# A minibinder for the DUF1850 domain-containing protein of Spiribacter salinus

Target sequence: MLGAVMALAFTAPAHSLGLEVREARTSERLDCLPLSDRAFSLTFIHSVSQTPVEDVYTLEGEGSERQLVQTAEHFVTHGQGLPSMEDEPGLSRLEHTDTGFVAHMRRPISKLIIRAHPDFDNTLRADGRRIDLTNWPDRALRIEPVGDCKSNR

Starting binder: MKRLYAVIAQVFTPDGDLIRTIFKLPENEPVAFYDEDGNLLFEVIIDDDKLYYYTAGGNRVRIRYFRID

The two are predicted to dock like this:
């Protein structure tokens, strides 16, 4: 009775998580952002107004059940078109802050698509790491969870 | 002498996708946005500091805008 069964017990998949950035039409892999705590944000700012917006997401579930969930949007009071409870899917609360608002939500997202613009500093962020999405201006970028960023293509 | 705006849009598709786009829009110049398959998502125009939009295919859109010139 040799240990052939024992060899299979030690081939567990990698457990590190990441966010892959792909060109949405071609599926070309452009970059990947490692995730340590299953949370990330997308920020952008208008260069003239210096008015930041931050969209906050979490990852829920495992494997093929992995799902992006938007949980908040932080913004300064600027421009027109504030969110309302009746007009926006998953919006649960609009909180006032000293400089603006926080929209609280639970919005499951099937696919997250970003079009970056060089004047708006679109940045994907997690735990002090970042990807500058303006490296690919005028493209549709798909942001999706993966089990491991360590692919060598 | 056209005014110029920054437009920040979120498109919520019936399939649960979120498409986030930001762009510059001169007044009185309409822009249409399409998905990767060529389906219309929404159209937008700004006239006299007011934004008007149309959505297609059961999409919903949230749009914020402000003048930048």
């Amino acid at each position: 009775m040799l240990g052939a069964v024992m060899a299979l017990a030690f081939t567990a998949p990698a457990h590190s998580l990441g966010l892959e950035v792909r060109e949405a039409r071609t599926s070309e892999r452009l970059d990947c952002l490692p995730l340590s705590d299953r949370a990330f944000s997308l920020t952008f700012i208008h260069s003239v107004s210096q008015t930041p917006v931050e969209d906050v997401y979490t990852l829920e579930g495992e494997g093929s059940e992995r799902q992006l969930v938007q949980t908040a949007e932080h913004f300064v009071t600027h421009g027109q078109g504030l969110p309302s409870m009746e007009d926006e899917p998953g919006l649960s609360r609009l909180e006032h802050t000293d400089t603006g608002f926080v929209a609280h939500m639970r919005r499951p997202i099937s696919k997250l698509i970003i079009r970056a613009h060089p004047d708006f500093d679109n940045t994907l962020r997690a735990d002090g790491r970042r990807i500058d999405l303006t490296n690919w201006p005028d493209r549709a970028l798909r942001i999706e969870p993966v089990g491991d960023c360590k692919s060598n293509r | 002498m056209k005014r110029l705006y920054a437009v920040i849009a979120q498109v919520f598709t019936p399939d649960g996708d979120l498409i986030r786009t930001i762009f510059k829009l001169p007044e009185n110049e309409p822009v249409a946005f399409y998905d990767e398959d060529g389906n219309l998502l929404f159209e937008v125009i700004i006239d006299d500091d007011k934004l008007y939009y149309y959505t297609a295919g059961g999409n919903r859109v949230r749009i914020r805008y402000f003048r930048i010139d």

Nothing here was measured in a laboratory: the structures and the effect of every mutation were computed.

## Binder strand 2 and its surroundings

Step 1 made T21I+I22T in the binder's second strand. Thr21 had packed on target Arg115, and Ile22 on target Phe44 and Phe120. With these mutations, predicted affinity increased, and the variant became the incumbent, the best design so far.

Both new residues kept that packing. Thr22 also paired backbone to backbone with target Arg115 and hydrogen-bonded to Asn122 and the backbones of Arg115 and His117. Threonine combines a branched shape with a hydroxyl, which plausibly suits this partly aromatic, partly polar site, but the two mutations were not separated.

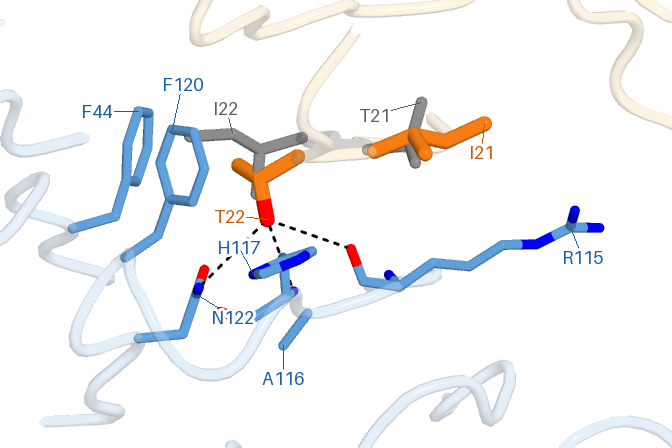
T21I+I22T near target Phe44, Arg115, His117, Phe120 and Asn122, with old side chains gray, new ones orange and target residues blue. Only one of the repeated predictions is pictured each time, with dashes for its possible hydrogen bonds; the text counts only contacts that most of the models share.

Step 2 made E36K+D49E. Binder Glu36, in a loop, had only grazed target Arg25, Arg115 and their neighbors, while Asp49 had brushed target Gln80. When the pair was introduced into the incumbent, modelled binding held steady, and neither mutation was kept. Lys36 made no lasting contact and Glu49 remained marginal. These positions were probably too peripheral for even a charge reversal to matter.

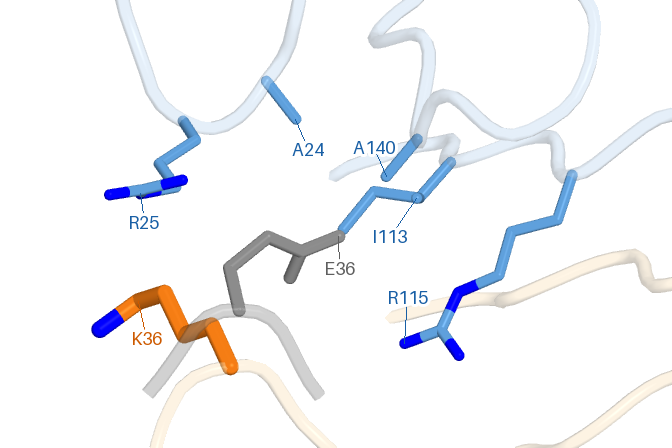
E36K near target Ala24, Arg25 and Arg115.

Step 3 made D17W. Binder Asp17 had engaged target Lys111 through packing, a salt bridge and a hydrogen bond to its backbone. With tryptophan there, binding was predicted to be comparable, so Asp17 stayed. Trp17 retained only the packing. The polar contacts may have been worth little, or the large ring may have compensated for them.

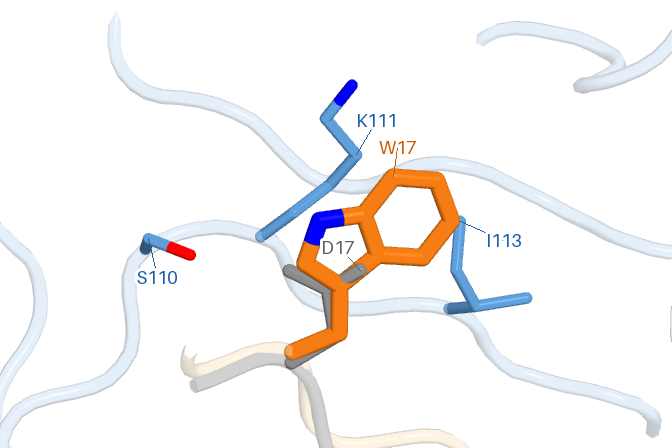
D17W near target Ser110, Lys111 and Ile113.

Step 4 made G16P+I21V+T22I. Binder Gly16 had paired with the backbone of target Ser110, Ile21 had rested on Arg115, and Thr22 had made the contacts described in step 1. Computed binding strength was far lower than for the incumbent, and the variant was dropped.

Pro16 and Val21 had no steady target contact, and Ile22 kept its aromatic neighbors but lost the hydrogen bonds. Proline lacks a backbone NH and fits poorly into many strands. Weakened strand pairing is a likely explanation, though no single mutation can be blamed.

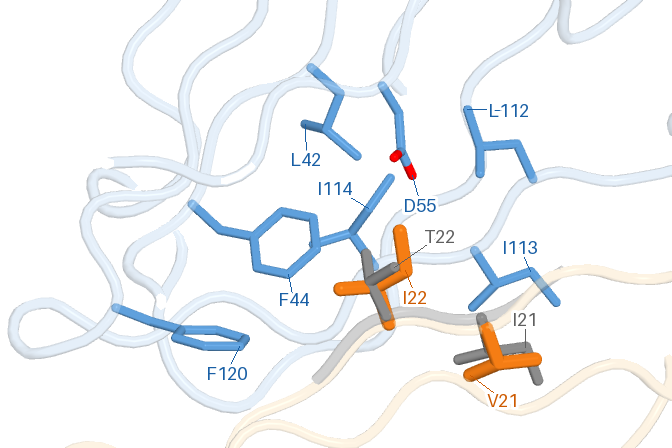
T22I and I21V near target Phe44, Ile113, Ile114 and Phe120, with the old binder laid onto the new pose.

Step 5 made F23V. Binder Phe23 had been in only slight contact with target His117 and Phe120. After this mutation the modelled complex stayed about as strong as before, and the incumbent stood. Val23 was equally marginal, suggesting that the ring had contributed little to the interface.

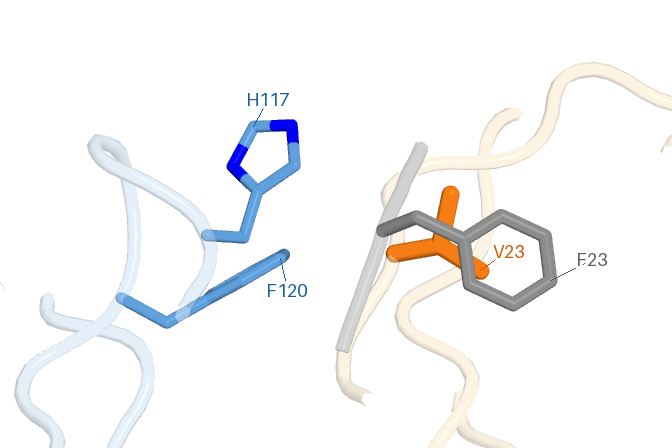
F23V near target His117 and Phe120.

## Binder strands 2 and 6

Step 6 made L18E+R20D+R64S. Binder Leu18 had packed on target Ile109 and Leu112. Arg20 had packed on target Phe44 and Ile114 and formed a salt bridge with Asp55. In strand 6, Arg64 had bridged to target Glu73 and lain against Phe75 and Gly81. Engineered into the incumbent, these mutations loosened predicted binding and were discarded.

Backbone pairing at 18 and 20 survived, and Glu18 gained a hydrogen bond to target Tyr57. However, both new carboxylates sat near target Asp55, and Ser64 scarcely reached the target. Charge repulsion, lost packing or both could account for the decline.

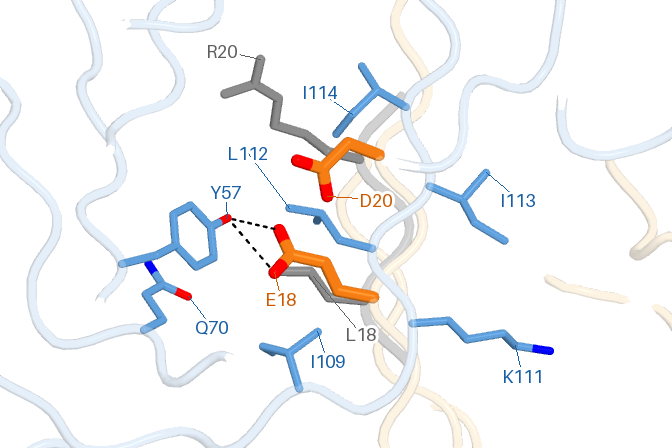
L18E and R20D near target Tyr57, Ile109, Leu112 and Ile114.

Step 7 made R20D alone, replacing the binder arginine that had touched target Phe44, Asp55 and Ile114. Predicted affinity stayed about the same, and Arg20 was retained. Despite the like charge of target Asp55 nearby, Asp20 kept its packing on Ile114 and its backbone bonds to Ile113 and Arg115. The salt bridge thus appeared dispensable, and the decline in step 6 probably required L18E, R64S or both.

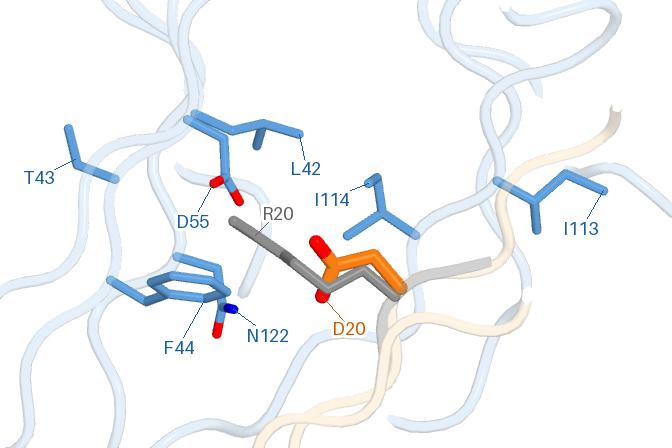
R20D near target Phe44, Asp55, Ile113 and Ile114.

Step 8 made G16A+I63Q. Binder Gly16 had paired with target Ser110, while Ile63 had only skimmed target Gln80 and Gly81. When these mutations were introduced, computed binding held steady, and the incumbent remained. Ala16 preserved the pairing, so a methyl group apparently fitted there. Gln63 gained a backbone hydrogen bond to target Gly81 without evident benefit.

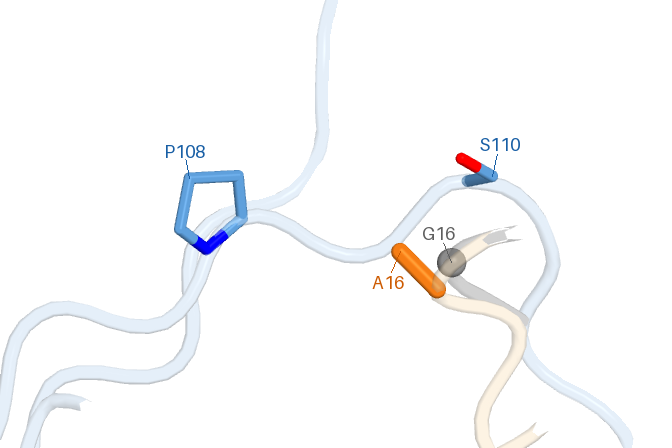
G16A near target Pro108 and Ser110.

## Binder strand 6 and the terminal loop

Step 9 made R62K. Binder Arg62 had formed salt bridges with target Glu73 and Glu88 and packed on Pro83 and Glu88. With lysine there, binding was predicted to be better, and this variant became the incumbent.

Lys62 itself only brushed target Ser84 and Glu88, so its own contacts did not explain the gain. Elsewhere, binder Gln10 gained hydrogen bonds to target Gln70 and Glu73, but these had also appeared in steps 2 and 3 without an improvement.

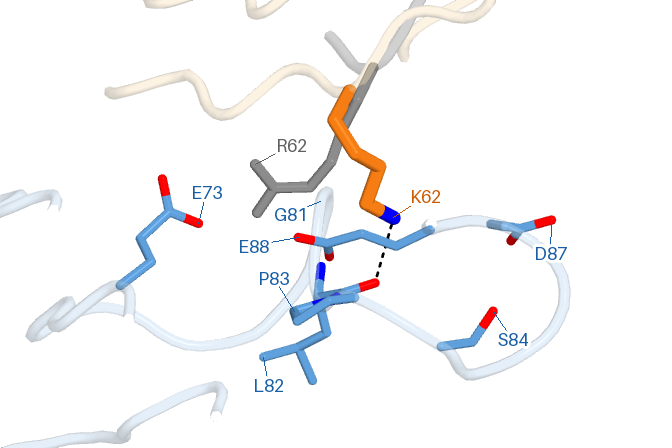
R62K near target Glu73, Pro83, Ser84 and Glu88.

Step 10 made I68V near the binder's C terminus, where Ile68 had packed on target His46 and Phe120. Predicted binding strength was lower than for the incumbent, so Ile68 stayed. Val68 still touched His46 but no longer reached Phe120. Valine is one carbon smaller, and that reduced packing probably mattered.

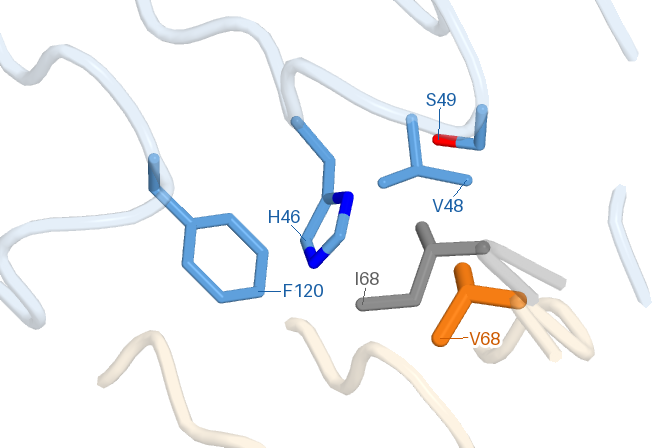
I68V near target His46, Val48 and Phe120.

## Binder strands 1 and 2 and the flanking positions

Step 11 made A6V+F12Q+G16L. Binder Ala6 had packed on target His46 and Phe120, Phe12 had packed on Arg107, and Gly16 had paired with Ser110. Owing to these mutations, the modelled complex weakened greatly, and the variant was rejected. No reliable pose emerged, so new contacts could not be read. Crowding at 6 or 16 and the loss of a nonpolar side chain at 12 were all possible causes.

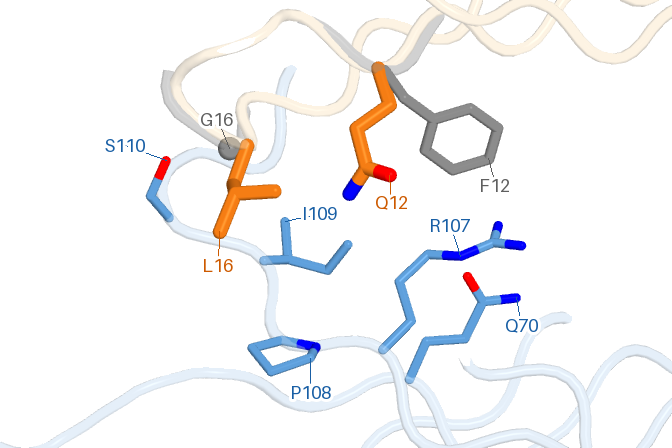
G16L and F12Q near target Arg107, Pro108, Ile109 and Ser110.

Step 12 made F12L, exchanging the binder ring that lay on target Arg107. Engineered into the incumbent, this mutation preserved predicted binding and was not adopted at this step. Leu12 packed on both Arg107 and Pro89 of the target, suggesting that an aliphatic side chain could serve as well as an aromatic one.

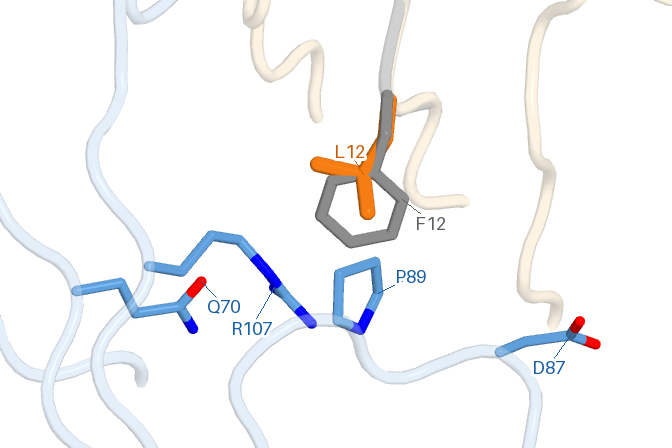
F12L near target Pro89 and Arg107.

Step 13 made I21S+D49N. Binder Ile21 had packed on target Arg115, and Asp49 had barely reached Gln80. With these mutations, predicted affinity fell sharply, and the incumbent stood.

Ser21 still touched Arg115 and Asn49 remained marginal, so the contacts did not readily explain so large a loss. Position 21 seemed the likelier source, since serine offers less nonpolar surface and favors strands less than isoleucine does. D49N was never tested alone, however.

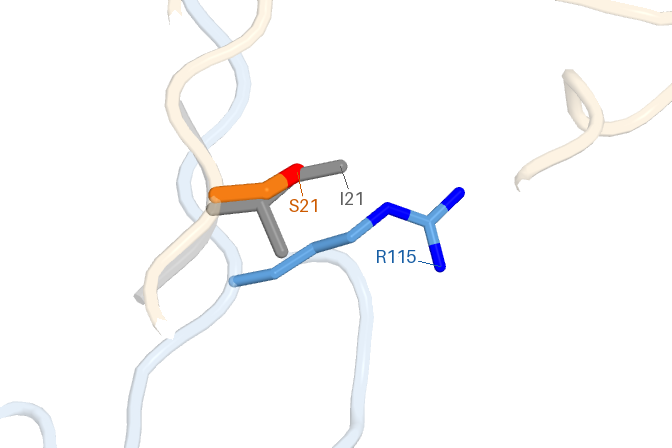
I21S beside target Arg115.

Step 14 made E36A. In this incumbent, binder Glu36 had packed on target Ala24 and Arg25. When alanine was introduced, modelled binding held steady, and Glu36 stayed. Ala36 had no persistent target contact. Together with step 2, this suggested that the loop's side chain at 36 added little.

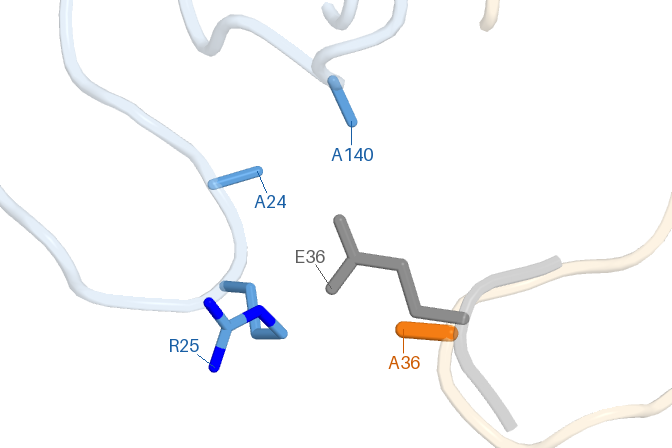
E36A near target Ala24, Arg25 and Ala140.

## Across binder strands 1, 2 and 6

Step 15 made F12L+R20I+R64H. Binder Phe12 had lain on target Arg107. Arg20 had packed on target Leu42 and Ile114 and bonded to Asp55 and Asn122, while Arg64 had bridged to Glu73 and packed on it and Phe75. With all three mutations, binding was predicted to be better, and the variant became the incumbent.

Leu12 again reached target Pro89. Ile20 packed on target Phe44 and Ile114 with its backbone pairing intact. His64 hydrogen-bonded to target Glu73 and nestled against Val53, Phe75 and Pro83. Compact side chains may have suited these largely nonpolar patches better than long, charged arginines. F12L alone had changed little, which pointed toward R20I, R64H or the combination.

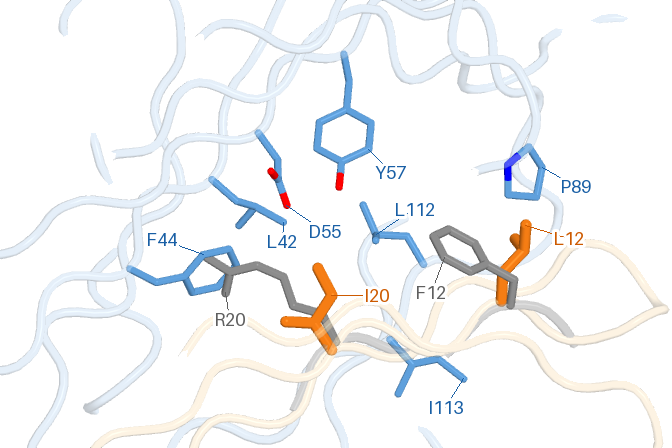
R20I and F12L near target Leu42, Phe44, Asp55 and Pro89.

Step 16 made G16A+R60F+F66Y. Binder Gly16 had paired with target Ser110. Arg60 had formed a salt bridge and a hydrogen bond with target Asp87 and packed on Pro89, while Phe66 had packed on Thr51, Val53 and His78. Computed binding strength was about level with the incumbent's, and the mutations were not kept.

Ala16 again preserved the pairing. Phe60 replaced the polar bonds with packing along target Asp87, Glu88 and Pro89. Tyr66 lost target Thr51 but hydrogen-bonded to the backbone of Val76. These exchanges may have been individually neutral or may have cancelled out.

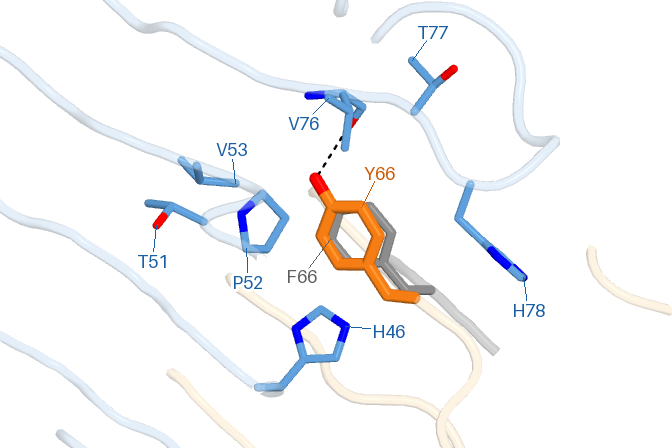
F66Y near target Thr51, Val53, Val76 and His78.

## The whole interface

The best design came from step 15 and carried F12L+R20I+T21I+I22T+R62K+R64H. It was predicted to bind far better than the starting binder, with a confidently modelled interface.

Final binder: MKRLYAVIAQVLTPDGDLIIITFKLPENEPVAFYDEDGNLLFEVIIDDDKLYYYTAGGNRVKIHYFRID

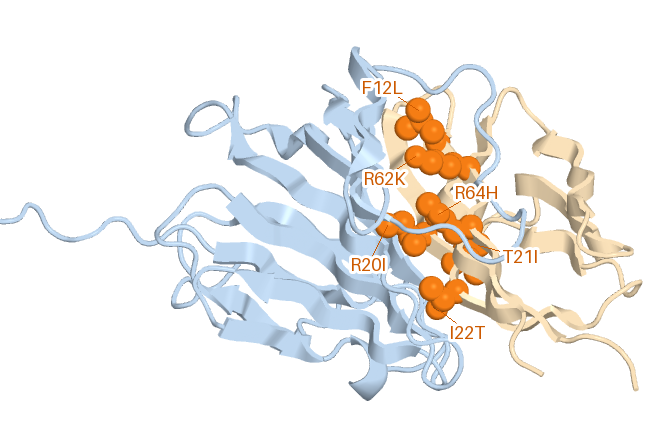
The whole final complex, with the target pale blue, the binder pale orange and the side chains that differ from the start as orange spheres.

The predictions favored a binder whose second strand paired with the target backbone from Ser110 to Arg115. Along it, they favored glycine or alanine at 16, leucine at 18 against target Ile109 and Leu112, and isoleucine at 21 against Arg115. Thr22 supplied both packing and hydrogen bonds. Position 20 accepted either charge, although the best design placed isoleucine against target Phe44 and Ile114.

On strand 6, the predictions favored lysine over arginine at 62, and in the final model Lys62 did form salt bridges with target Glu73 and Glu88. His64 offered a ring that could pack on target Phe75 and bond to Glu73. Isoleucine was preferred to valine at 68, beside target His46. Binder positions 17, 23 and 36 tolerated the substitutions tried, and 12 accepted leucine or phenylalanine.

The predictions argued against shortening Ile68. Less certainly, because these mutations came only in combinations, they disfavored proline or leucine at 16, an acid at 18, serine at 21 or 64, losing the hydroxyl at 22, and enlarging Ala6. Overall, they favored unbroken strand pairing and close nonpolar packing over preserving every salt bridge.